Reading a Helix and Its Neighbouring Loops: A Binder Design Talk

The surface we set out to cover has two parts: a long helix with charged, polar and small residues along it, and a cluster of loops rich in tyrosine and proline. It belongs to an SRPBCC family protein from Alphaproteobacteria, a family known for a fold that often encloses a greasy pocket.

Target sequence: MTDAIQKTIEIKAPVERVWGALTDHEEFGAWFRVRLDGPFVVGGMSRGRMTYPGYENYPWDARVLVMDAPRLFAFEWPHIEAPDEDPDRAAWTRVEFRLEPTPAGTRLTVTESGFDALPPDRRVEFMRRNEGGWAIQLENIKAHVAG

The binder was a 94-residue minibinder, mostly helical.

Starting binder sequence: SEEERRYARAAREYARRAIEAIERFLRGEVEERDVFYAILEVGMSDLDVRNDPEVRREVAERLKAAAEKHRERLKKYPKLLKALEALIREYEKQ

This is the structural model for those sequences.
Amino acid sequence: MTDAIQKTIEIKAPVERVWGALTDHEEFGAWFRVRLDGPFVVGGMSRGRMTYPGYENYPWDARVLVMDAPRLFAFEWPHIEAPDEDPDRAAWTRVEFRLEPTPAGTRLTVTESGFDALPPDRRVEFMRRNEGGWAIQLENIKAHVAG
Amino acid sequence: SEEERRYARAAREYARRAIEAIERFLRGEVEERDVFYAILEVGMSDLDVRNDPEVRREVAERLKAAAEKHRERLKKYPKLLKALEALIREYEKQ
Repeated sequence: MTDAIQKTIEIKAPVERVWGALTDHEEFGAWFRVRLDGPFVVGGMSRGRMTYPGYENYPWDARVLVMDAPRLFAFEWPHIEAPDEDPDRAAWTRVEFRLEPTPAGTRLTVTESGFDALPPDRRVEFMRRNEGGWAIQLENIKAHVAG
Repeated sequence: SEEERRYARAAREYARRAIEAIERFLRGEVEERDVFYAILEVGMSDLDVRNDPEVRREVAERLKAAAEKHRERLKKYPKLLKALEALIREYEKQ
């Protein structure tokens, strides 16, 4: 079953530092490349727009599910292909960041699940895109924490 | 450093993939949305080479050359061309 993506990276920093990079909305935006309108609030919507060049009109929308400091941060987000698509009509997946302390720092694992809710004709492509994207984004948070 | 060299290799590879995606699209082998994603991957790796102006300039030059090579055909796809040009400008910054 390939309805979930899981990627792990080792970061040479304490769990609390990595937690801050994930959950401070300005830090999250710096490495993820999104401008967030405000802090993450459990049970609420996080909104913003992408800051990648040429993609500034693409929205960020996420429903914040869990903030169990310093070990678990989770949200749901919609899968749209155009900036004017209604996120409420899109399929949503769950993204989960789990942090484990290690002798050398922190093991950060991202899991994205729920791709079975996506239309069958787009499911494989969205999973391929997001798998590649998480590989890049884990390097981005590692670089952000190091710098 | 070794990590900086790894990031530089990745940025060059993402640029190569974006150029290949453009050419495949123009041959009818992939869709415009596939090219947008390939261009996005170049943009996503920008942070990793933020302190390497030589690599950034090289990436910008490769993308610009591809845009010029296919200029007449890319004019028909203004959203794609706009995203590509925005990325080139970003990589040309110091």

Everything here, structures and outcomes alike, was computed, not measured: each mutant was judged on its modelled complex with the target.

In the starting model, the binder's second helix did most of the work. F36 and L40 lay against target Y55, and L40 also reached Y52. Y37 covered target R129, M44 sat among Y52, G133, I136 and Q137, and L47 met W31 and N140. Charge pairs framed this core: binder R33 with target E81, D46 with target R33, and, from the first helix, R6 with E139. Y14 on that first helix rested on I136, while A86 and E90 on the last helix touched P53. This was the current lead as we began.

The first mutant carried Y14S + L40F. The pair appears detrimental to binding, by prediction, so the starting design stayed in front. Y14 had covered target I136, and L40 had nestled against Y52 and Y55. The mutant's interface could not be modelled reliably, so its new contacts are unknown. Serine is small and polar, and probably covered I136 poorly, but the two changes were not separated.

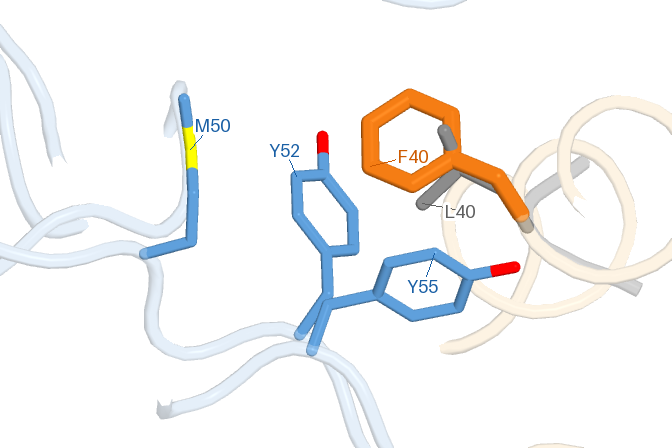
Close-up of L40F near target residues Y52 and Y55, with the old side chain in gray, the new one orange and the target's residues blue. Here and below, any dashes link polar atoms that lie close in one sampled model; only those that persist from model to model count as bonds in the text.

Next came F36L + G43D. If you make F36L + G43D in this binder, predicted binding to the target goes down, and a long way. The lead was kept. F36 had packed on target Y55, while G43 only grazed target R33 and Y52. No trustworthy placement came out for either new residue. Leucine lacks an aromatic ring to set against Y55, which may have contributed.

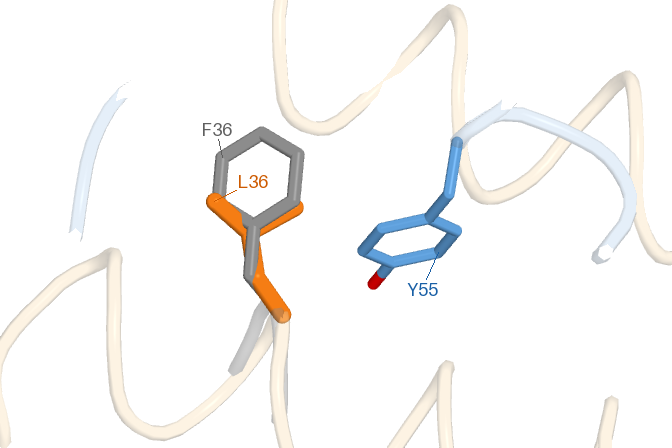
Close-up of F36L beside target residue Y55, with the variant laid onto the earlier design's pose.

The next mutant paired Y37E + G43D. Swap in Y37E + G43D and the binder ends up a much weaker binder, as modelled; the lead did not change. Y37's side chain had hydrogen-bonded to the backbone of target R129 and packed against that residue. The mutant's contacts could not be read with confidence. Glutamate could offer R129 a negative charge, but not tyrosine's broad ring, and that loss probably mattered.

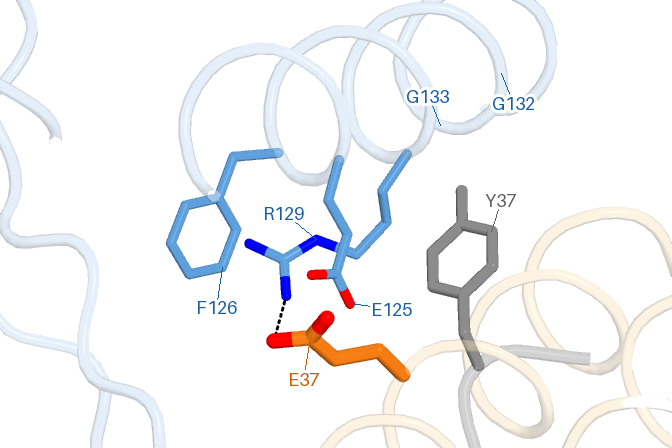
Close-up of Y37E near target residues E125, R129 and G133.

Then L40F + D46F. The pair weakens binding severely, according to the prediction, and was set aside. L40 had its place against Y52 and Y55, and D46 held a salt bridge with target R33. The model again gave no dependable view of the new side chains. Phenylalanine has no charge to offer an arginine, a likely part of the cost.

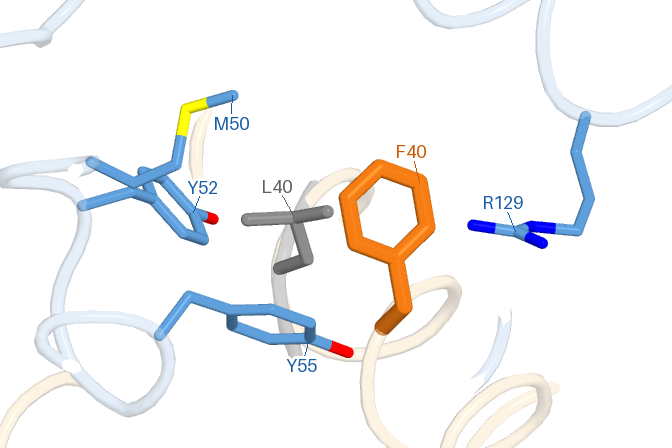
Close-up of L40F near target residues Y52 and Y55.

The next mutant brought R33W + L47V. The pair appears inconsequential for binding, by prediction, and the current lead stayed. Binder R33 had paired with target E81 but sat close to two like charges, R122 and R129. W33 packed on E81 and R129 instead. V47 kept its contact with N140 but lost W31. Tryptophan's large surface perhaps made up for the missing salt bridge.

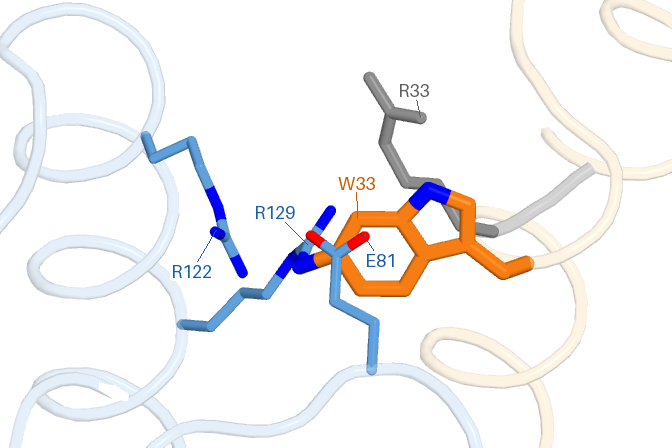
Close-up of R33W near target residues E81, R122 and R129.

After that, R6K + E90Y. If you make R6K + E90Y in this binder, predicted binding stays put, so neither change was carried forward. K6 kept the salt bridge with target E139, and Y90 still rested on P53, as E90 had. Lysine carries the same positive charge as arginine, which probably explains why that contact survived.

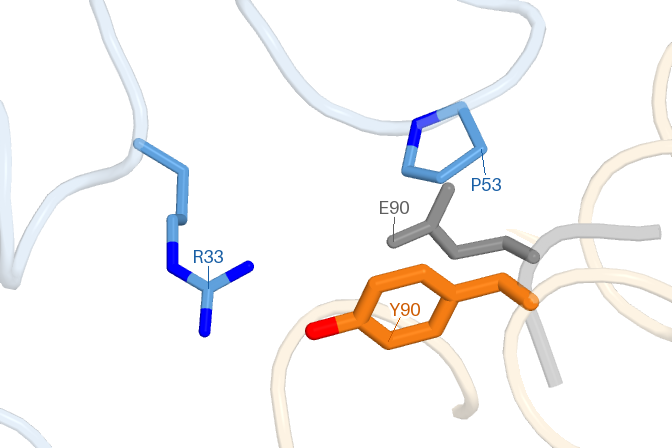
Close-up of E90Y near target residues R33 and P53.

Next, D52N + A83P. Swap in D52N + A83P and the binder ends up a stronger binder, the model predicted. This mutant became the current lead. Position 52, in a loop, had no steady contact with the target before or after. On the last helix, A83 had only brushed P53 and G54, whereas P83 packed on G54 and Y55. Binder R33 lost its salt bridge with E81 along the way. Proline's larger nonpolar surface likely helped, though D52N came with it.

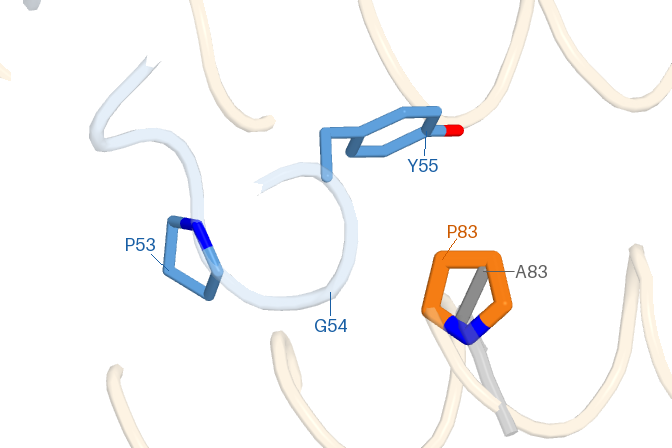
Close-up of A83P near target residues P53, G54 and Y55.

On that new lead we tried Y37L + D46A. The pair weakens binding badly, by prediction, and the lead held. Y37 had packed on target R129, and D46 had paired with target R33. The mutant's interface was too uncertain to interpret. Alanine cannot replace aspartate's charge, so losing that pairing is a reasonable suspect.

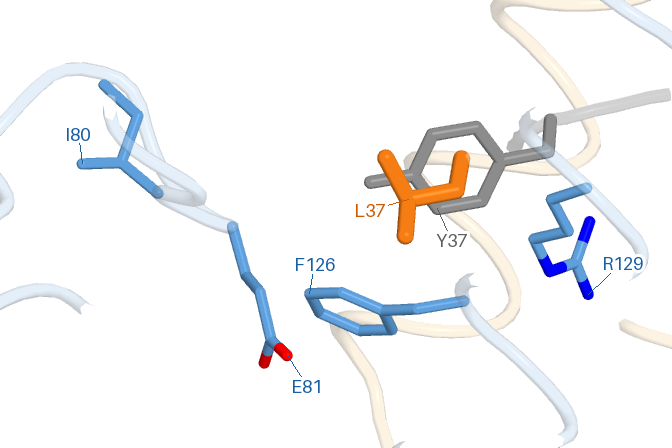
Close-up of Y37L near target residues E81 and R129.

Then Y37S + A86W. The pair appears strongly detrimental to binding in the prediction, and it was dropped. S37 made only slight contact with target R129. W86 stayed on P53, as A86 had, but neighbouring E90 lost its own contact there. Serine is probably too small to do tyrosine's job, although the tryptophan may share the blame.

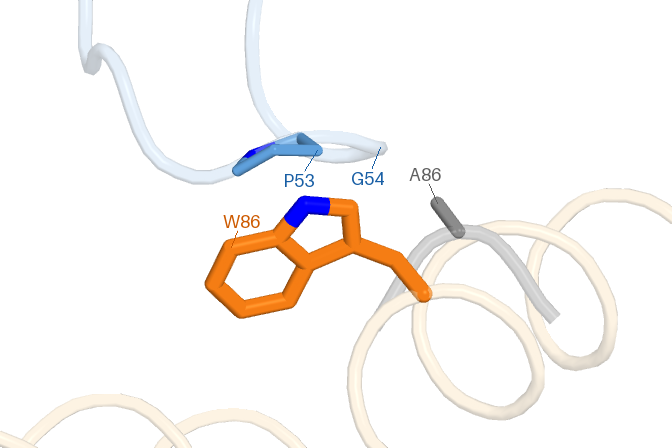
Close-up of A86W near target residues P53 and G54.

The next mutant carried E3D + E90R. If you make E3D + E90R in this binder, binding is predicted to go down, and the lead remained. D3 kept the salt bridge that E3 had formed with target K142. R90 still packed on P53 but now sat near target R33, a like charge. That repulsion probably outweighed a regained salt bridge between binder R33 and E81.

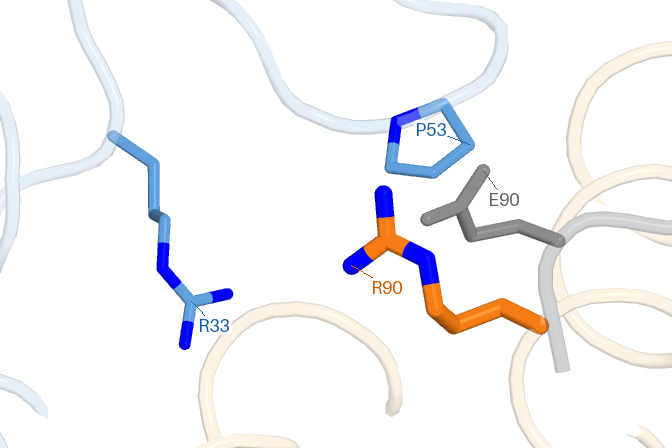
Close-up of E90R near target residues R33 and P53.

Next, P83N + E90Q. Swap in P83N + E90Q and the binder ends up a far weaker binder, as computed; the lead stood. Both new residues kept their neighbours: N83 on G54 and Y55, Q90 on P53. The visible damage was elsewhere. F36 lost its packing on Y55 and Y58, and binder R33 lost a salt bridge with E125, while D34 gained one with R129. The lost aromatic packing likely hurt, but which change caused it is unclear.

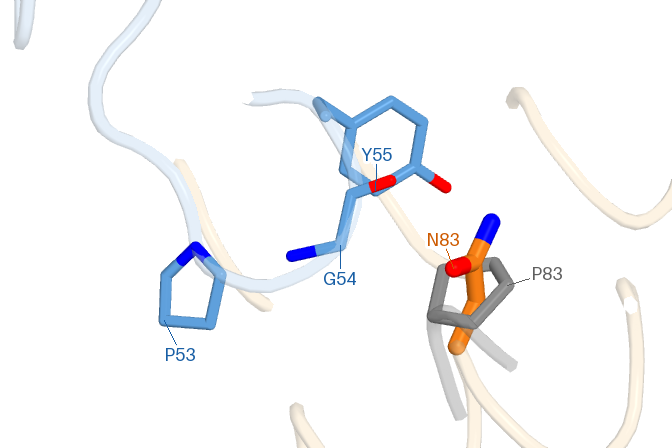
Close-up of P83N near target residues P53, G54 and Y55.

Then L47I + P83A. The pair weakens binding, by prediction, and was not kept. I47 left W31 and N140 for target R33, and A83 went back to the lightest of touches on G54 and Y55. F36 also lost Y58. The smaller alanine probably gave up useful nonpolar contact, though L47I may have added to the loss.

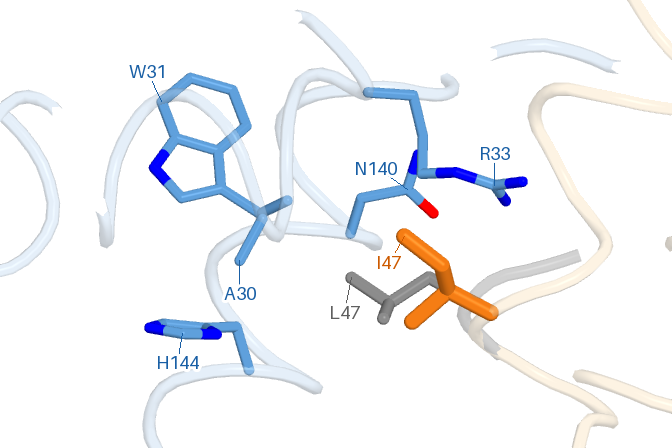
Close-up of L47I near target residues W31, R33 and N140.

The next mutant had F36W + L40F. The pair appears detrimental to binding, the model suggested, so the lead stayed put. W36 still packed on Y55 and Y58, and F40 on Y52 and Y55, both with their backbone hydrogen bonds to Y55 intact. Only E3's salt bridge with K142 disappeared. These contacts do not fully explain the drop.

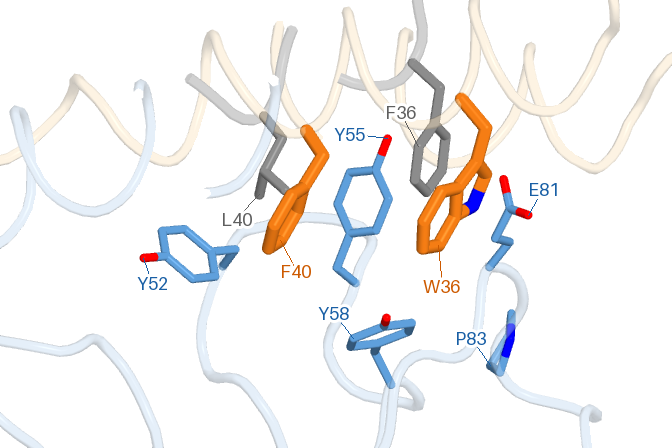
Close-up of F36W + L40F near target residues Y52, Y55 and Y58.

Then Y14R + D48Q. If you make Y14R + D48Q in this binder, predicted binding goes up, by a large margin. This mutant became the current lead. R14 packed on I136, just as Y14 had. D48 had made only fleeting contact with E139, N140 and A143, while Q48's side chain hydrogen-bonded to N140 and to the backbone of I136. Glutamine's longer, neutral side chain seems to suit this polar stretch, but the gain belongs to the pair.

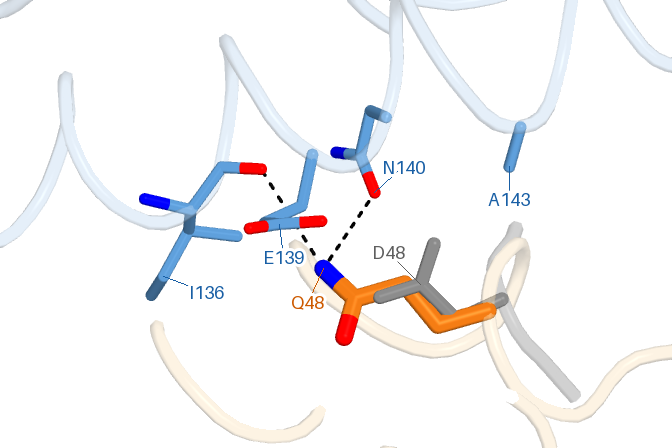
Close-up of D48Q near target residues I136, E139, N140 and A143.

Next, D46A + R50K. Swap in D46A + R50K and the binder ends up a weaker binder, by prediction; the lead was retained. A46 had no steady contact, so the salt bridge with target R33 was gone, though E90 picked one up. K50 hydrogen-bonded to the backbone of G147 instead of A143. Losing the charge at 46 probably cost more than E90 returned.

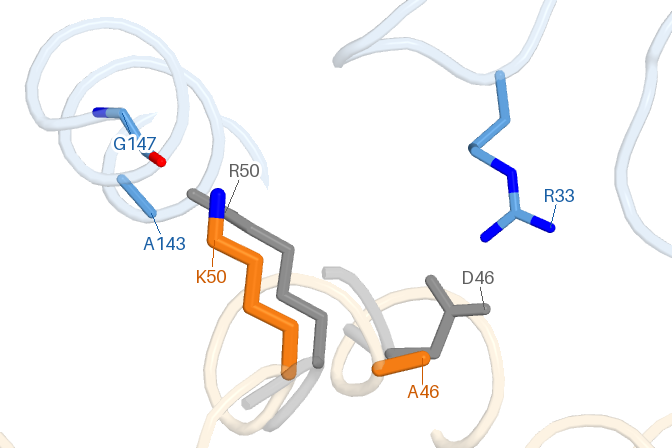
Close-up of D46A + R50K near target residues R33, A143 and G147.

The overall best was therefore the mutant with Y14R + D48Q, built on D52N + A83P, and predicted to bind far better than the start.

Best binder sequence: SEEERRYARAARERARRAIEAIERFLRGEVEERDVFYAILEVGMSDLQVRNNPEVRREVAERLKAAAEKHRERLKKYPKLLKPLEALIREYEKQ

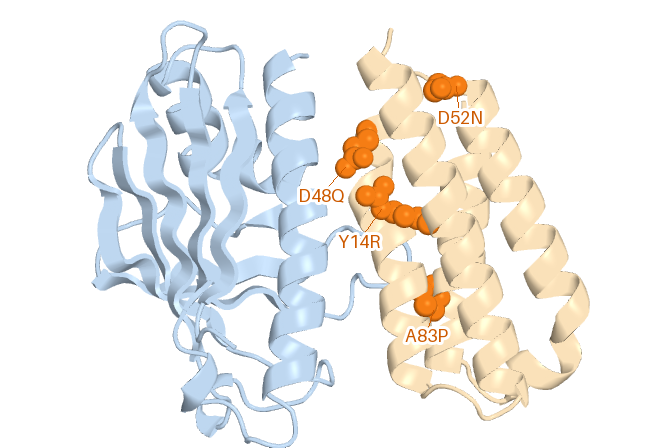
The whole final complex, with the target pale blue, the binder pale orange and the side chains that differ from the start as orange spheres.

So what does this target want from a binder? The predictions favor a second helix that keeps F36 and L40 against the loop tyrosines, Y37 over R129, and an acid at 46 facing target R33. Every mutant that altered one of these ranked lower, though always with a second change aboard. At 48, they favor a neutral side chain that can hydrogen-bond along the target helix; at 14, a long one that covers I136. At 83, they favor compact, nonpolar proline beside G54 and Y55, since asparagine and alanine both came with losses. Position 6 seems to need only a positive charge facing E139. Position 90 tolerated tyrosine, but a positive charge near target R33 is best avoided. Above all, the predictions advise against trimming the tyrosine at 37 or stripping the charge at 46.